The binder covers a surface made of one face of a helix, a short stretch of strand and the neighbouring loops, where nonpolar side chains lie among polar and acidic ones. This surface belongs to the UPF0102 protein XD89_0222 from Chloroflexota.

The target sequence is: MAHGYRKTLGDWGEQAASTYLEKLGYEIIARNFHTRHGELDLIAMKDKCLCFIEVKTRSNHAYGLGEEAITAKKLQAMLASIAVYLESLGNEAPIEWQIDAVIVEGYKGDPAPMILHFENIGEDAL

The starting design, a helical minibinder of 89 residues, is: MSEEEAEERREEAMERLLRALRRAAEAIAKSRAKRIGIALSDERYELEVAEMAREALERLMETLPPRMQRAAEEMLEEVEEEVEEERRR

Predicted structure:
Amino acid sequence: MAHGYRKTLGDWGEQAASTYLEKLGYEIIARNFHTRHGELDLIAMKDKCLCFIEVKTRSNHAYGLGEEAITAKKLQAMLASIAVYLESLGNEAPIEWQIDAVIVEGYKGDPAPMILHFENIGEDAL
Amino acid sequence: MSEEEAEERREEAMERLLRALRRAAEAIAKSRAKRIGIALSDERYELEVAEMAREALERLMETLPPRMQRAAEEMLEEVEEEVEEERRR
């Protein structure tokens, strides 16, 4: 019974990222949106912009590696999934969208993890 | 904002998404060329990368939502022309 509420390190990281974003005024619209192309970790809205957020969780402290780029293959899968998501919104799809990365560094259950937020990285990842 | 302006903005957002997909395919092709040992100094490097990118795009475009199909086909035609131009060099 009690065992079912414990989360993996990745689940903890995604929850930490969500809390961080909510404190900054983002509205979390969806989590773990699945398509045939892959999974979108978080979908959030702020200032009329849809933000598709890749969350990476690390349990060790490594300076200079936190903004590690989304690989071209991962980016392509994300873009295809974004197309699926935008189609599902029909004619009311938001006009603006971007891809962000959120790096969560800490241990599972860490009350004060380090969070690095890189906005609009799709164009720079290539 | 008028309905016409909103539609134009949506079209721009879709075109931006397609351009990003094309650039991702090109990056994937370059990474593959490196893995299989096609040297940058090889005089055929540009053609090999262009052909690999075109193949990746063609397969991906078949899976895109219906509303994007016409724009995706137009973009693929542009890519095909660039491959043919490279072949003539």

All structures here are computed, and the effect of each replacement is judged by scoring the modelled interface, with no experiment behind it.

At the start, binder helix 1 runs from target I95 and W97 across L79 to Q76 and A72. Helix 2, the following loop and helix 3 form a second patch against target H37, Q76, A83, V84 and E87. Each design is built on the running best and compared with it.

The replacement E12Y, in helix 1, gives a design that is superior by the score. Neither the glutamate nor the tyrosine holds a steady contact with the target, so contacts do not explain the gain. Y12 is carried forward.

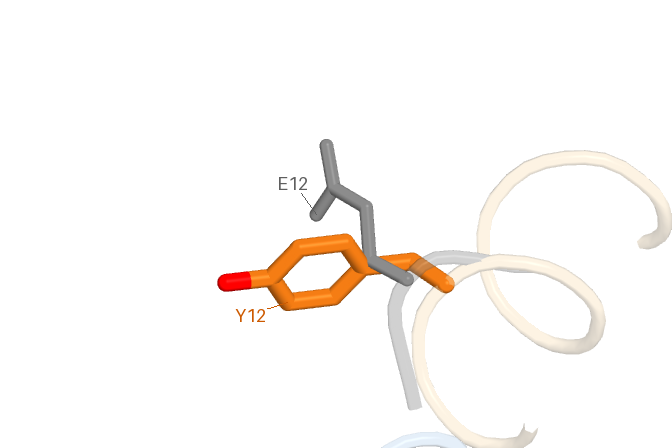
E12Y, with the old side chain gray and the new one orange; target residues, blue in close-ups, are too distant to be drawn here. Here and below, any dashes link polar atoms that lie close in one sampled model; the description keeps to bonds found in a majority of the models.

T63M, in helix 2, is far inferior by the score. Threonine rests against target H37. Methionine keeps that contact, adds a backbone hydrogen bond to H37 and reaches target A80, but binder L21 loses target Q76. The longer side chain may disturb the seating of helix 1 in this design, and T63 stays.

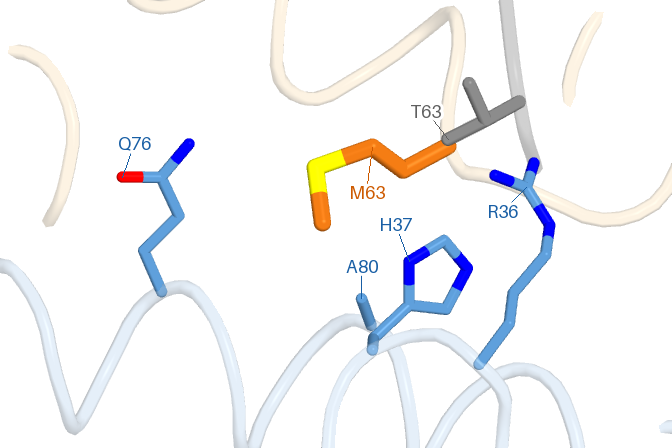
T63M with target R36, H37, Q76 and A80.

With R16Q, in helix 1, the design is far inferior by the score. Arginine lies against target W97, hydrogen-bonds to its backbone and forms a salt bridge with target E123. With glutamine, the binder can no longer be placed reliably. A shorter, neutral side chain probably serves this acidic neighbourhood poorly.

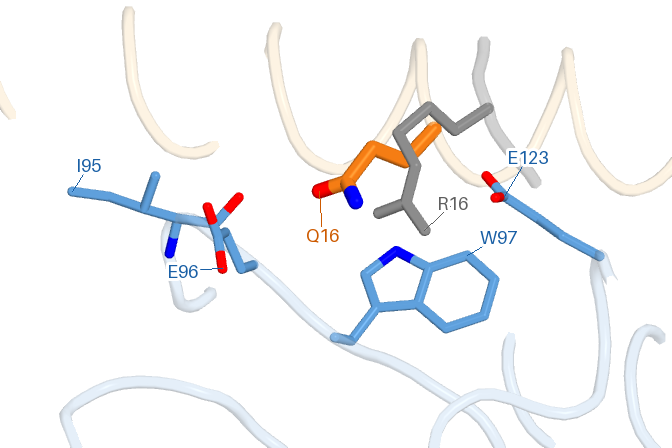
R16Q with target I95, E96, W97 and E123.

A27G, further along helix 1, is also far inferior by the score. Alanine grazes target A72 and L126, whereas glycine grazes only A72, and binder L21 parts from target Q76. Glycine has no methyl group and tends to destabilize helices, either of which could account for the loss.

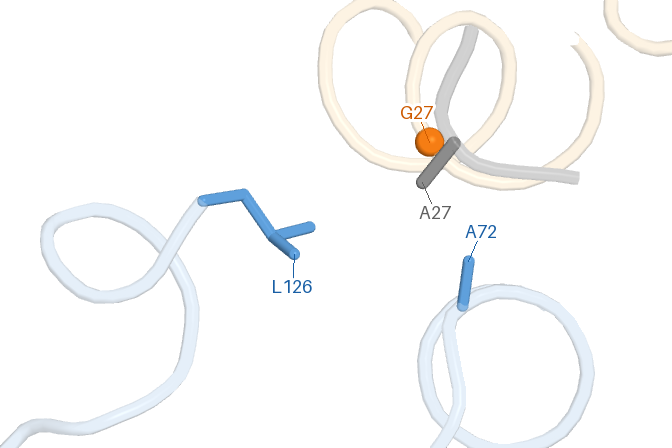
A27G with target A72 and L126.

The helix 1 replacement R9N leaves the score about level. Asparagine sits against target I95 as arginine does, while binder A6 gains target N91 and binder Y12 gains I95. These extra contacts bring no clear benefit, so R9 remains.

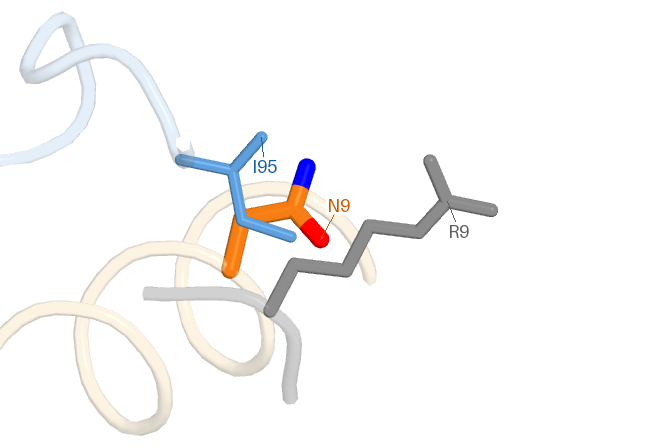
R9N beside target I95.

A design combining R10L, R16K, L21Y and A25H, all in helix 1, is far inferior by the score. Beforehand, R10 meets target N91, R16 holds target W97 and E123, L21 covers target Q76 and L79, and A25 brushes Q76. Afterwards there is no dependable pose to inspect, and no single replacement can be blamed.

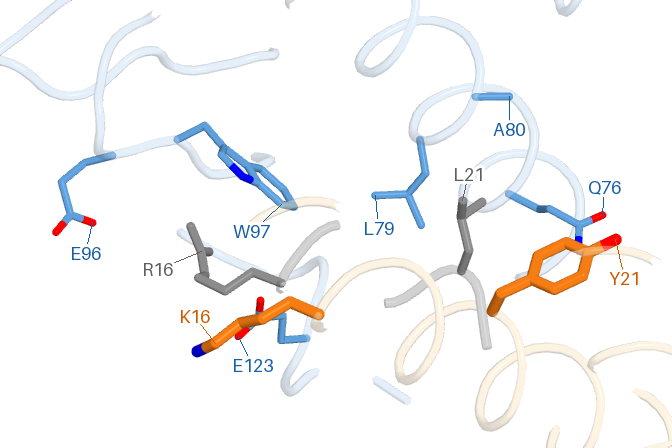
R16K and L21Y, laid onto the earlier design's pose, with target Q76, L79, A80, E96, W97 and E123.

R16K on its own is far superior by the score. Lysine keeps the packing and backbone hydrogen bond with target W97, and forms salt bridges to both target E96 and E123, where arginine reaches only E123. The binder also shifts: A6, R9 and R10 gain the target loop at N91, A93 and G90, while L21 and A24 leave target Q76 and I28 leaves target A72.

Lysine's compact charged tip may fit better between the two carboxylates, although the shift may contribute too. Notice that a useful replacement can be masked by its companions, as this one is in the preceding design. The K16 design becomes the running best.

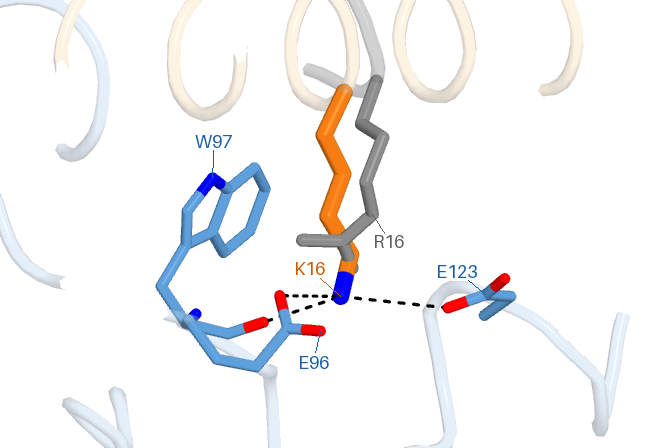
R16K with target E96, W97 and E123.

L17F, next door in helix 1, is far inferior by the score. Both side chains contact target L79, I82, A83 and W97. With phenylalanine, however, binder A6, R9 and R10 lose their new loop contacts, while A24 and I28 gain target L75 and Q76. The bulky ring seems to tip the helix away from the loop.

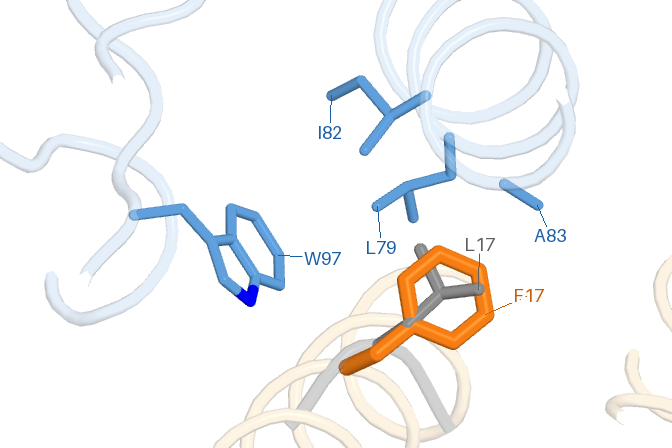
L17F with target L79, I82, A83 and W97.

Together, M1H, K16M, T63L and R67H make a design far inferior by the score, with no trustworthy placement on the target. In the running best, M1 at the chain's start and R67 in helix 3 only skim target N91 and E87, while T63 engages target H37. Methionine cannot make the salt bridges of K16, a plausible cause that this combination does not isolate.

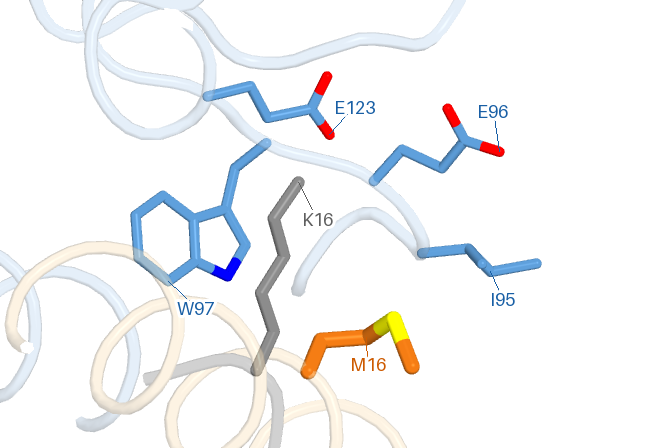
K16M with target I95, E96, W97 and E123.

The combination of L17T, A24V, T63M and M68F is superior by the score. Threonine 17 only lightly touches the nonpolar patch that leucine packs against. Position 24 goes from grazing target L79 to packing against target L75. M63 keeps the backbone hydrogen bond and packing with target H37 and adds Q76 and A80. In helix 3, F68 takes over methionine's contacts with target A83 and E87. Elsewhere, binder R9 gains target P94 and binder P65 gains target V84.

Larger nonpolar groups at three positions may complement the smaller one at 17, but the credit belongs to the set. Since T63M alone does harm in an earlier design, its effect may depend on its surroundings. All four replacements enter the running best.

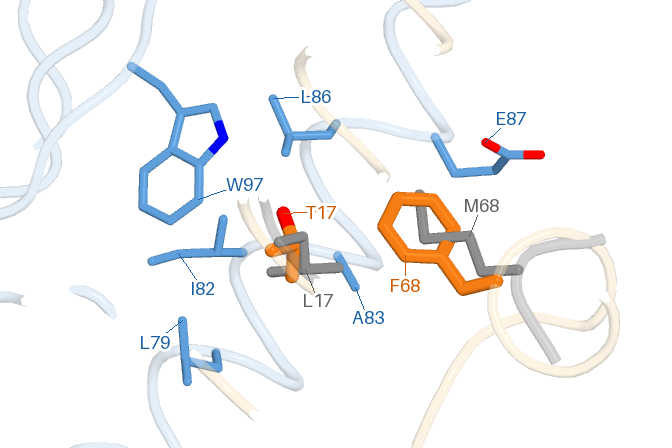
L17T and M68F with target L79, I82, A83, L86, E87 and W97.

Y12R, K16I, R19E and V24A, made together in helix 1, are far inferior by the score. By now Y12 lies against target I95 and E96 and hydrogen-bonds to E96. K16 holds target E96 and W97, V24 meets target L75, and R19 has no steady partner. The new design's pose is uncertain. Losing the lysine is a likely factor, but other contacting side chains go with it.

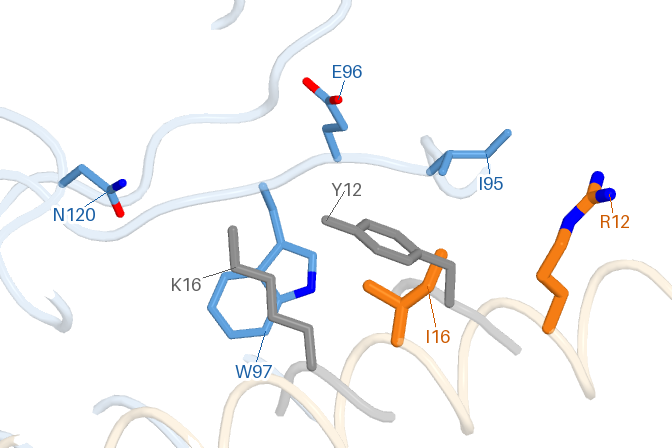
K16I and Y12R with target I95, E96, W97 and N120.

A20W, in the middle of helix 1, is about equal by the score. Alanine touches only target L79, whereas tryptophan also reaches L75, W97, I99, I121, G122 and E123. There appears to be room for a large ring, yet wider contact need not mean stronger predicted binding. A20 is retained.

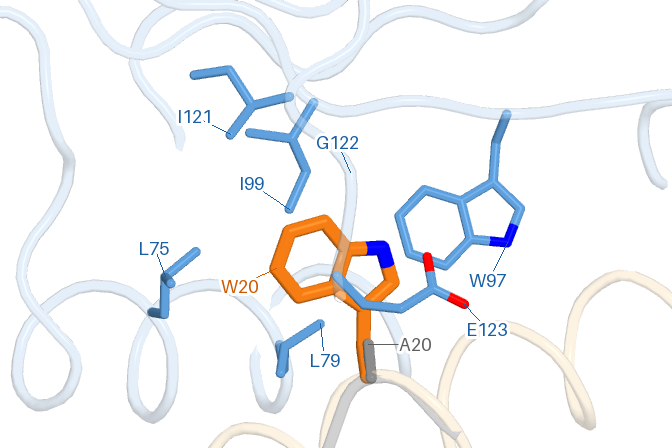
A20W with target L75, L79, W97, I99, I121, G122 and E123.

With L60F, in helix 2, the score is essentially unchanged. Either side chain lies against target Q76, and binder V24 picks up target A72. The ring apparently does the same job as leucine, which stays.

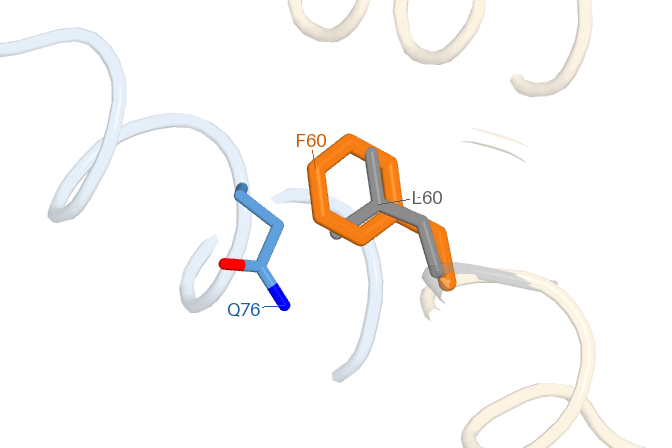
L60F beside target Q76.

A27I, in helix 1, roughly ties with the running best by the score and is not kept. Alanine and isoleucine both contact target L126. Taken with the glycine result, this suggests that a methyl group is enough here.

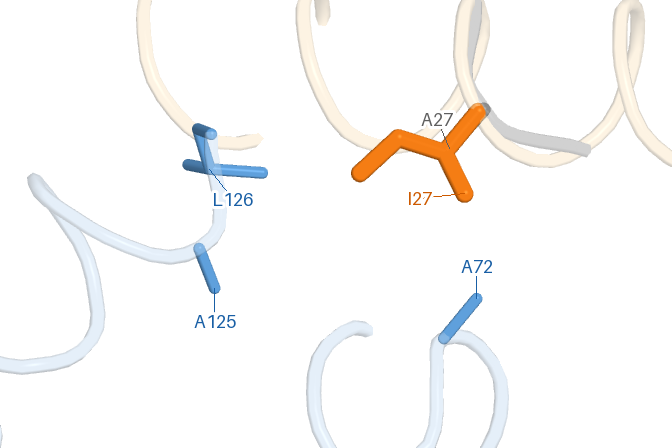
A27I with target A72, A125 and L126.

The helix 3 replacement F68L is far inferior by the score. Phenylalanine lies across target A83 and E87, and with leucine the binder finds no convincing pose. Since methionine also makes these contacts in earlier designs, the shorter, branched leucine may lack the necessary reach or shape.

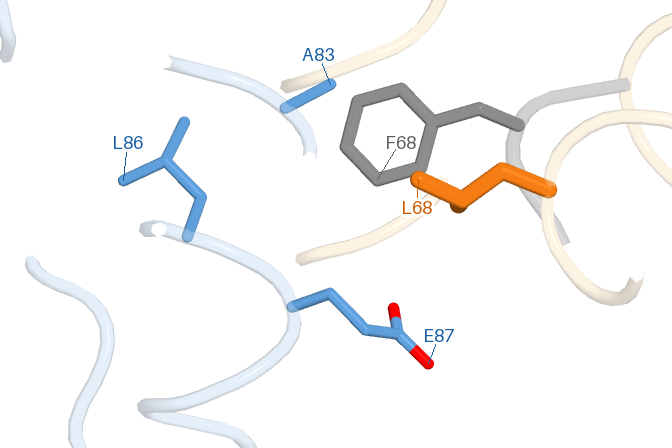
F68L with target A83, L86 and E87.

R23M, in helix 1, makes little difference to the score. Arginine brushes target G122, E123 and L126. Methionine settles against L126, but binder A27 loses that same partner, so one contact may simply replace another. R23 stays.

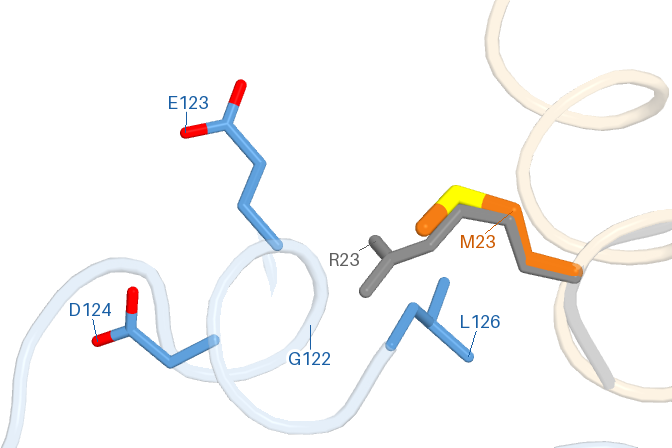
R23M with target G122, E123, D124 and L126.

A design with R10M, Y12E, K16I and T17I, all in helix 1, is far inferior by the score and cannot be positioned with confidence. In the running best, R10 forms a salt bridge with target E87 and meets G90 and A93, Y12 and K16 both engage target E96, and T17 skims the nonpolar patch. Removing two positive charges and adding a negative one probably suits these glutamates badly, though the individual effects cannot be separated.

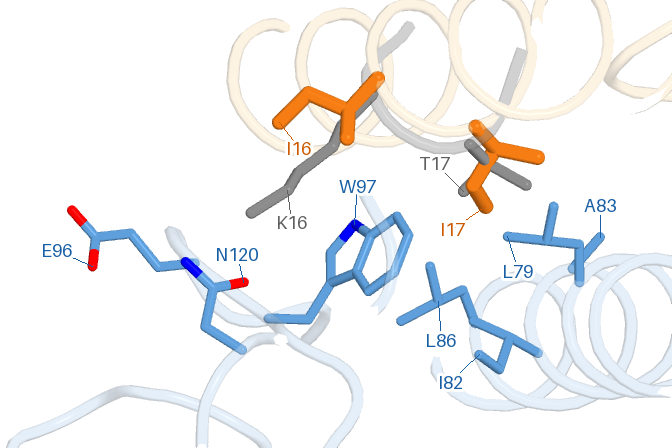
T17I and K16I with target L79, I82, A83, L86, E96, W97 and N120.

The best design overall carries E12Y, R16K, L17T, A24V, T63M and M68F. It is far superior to the start by the score, and its interface is predicted with confidence.

Its sequence is: MSEEEAEERREYAMEKTLRALRRVAEAIAKSRAKRIGIALSDERYELEVAEMAREALERLMEMLPPRFQRAAEEMLEEVEEEVEEERRR

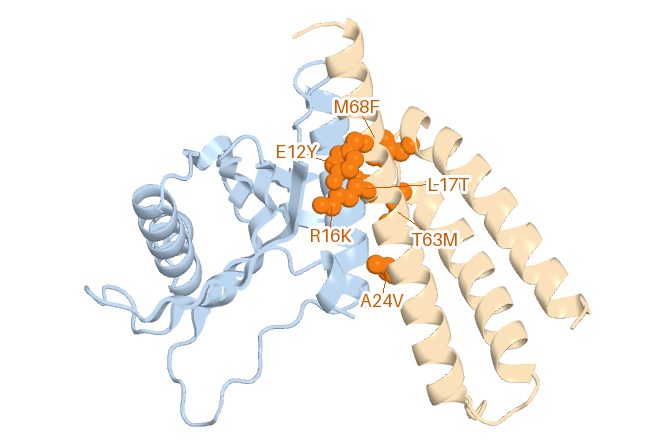
The whole final complex, with the target pale blue, the binder pale orange and the side chains that differ from the start as orange spheres.

Against this target, the predictions favor a positive charge at binder position 16, lysine above arginine, to pair with target E96 and hydrogen-bond to the W97 backbone. Y12 lies alongside on target I95 and E96, and arginines at 10 and 67 pair with target E87. Along the target helix, they favor phenylalanine over leucine at 68, and T17, V24, M63 and F68 as a set. Extra bulk at 20, 27 or 60 brings no predicted advantage. The choices to avoid are a neutral residue at 16, phenylalanine at 17, glycine at 27 and leucine at 68.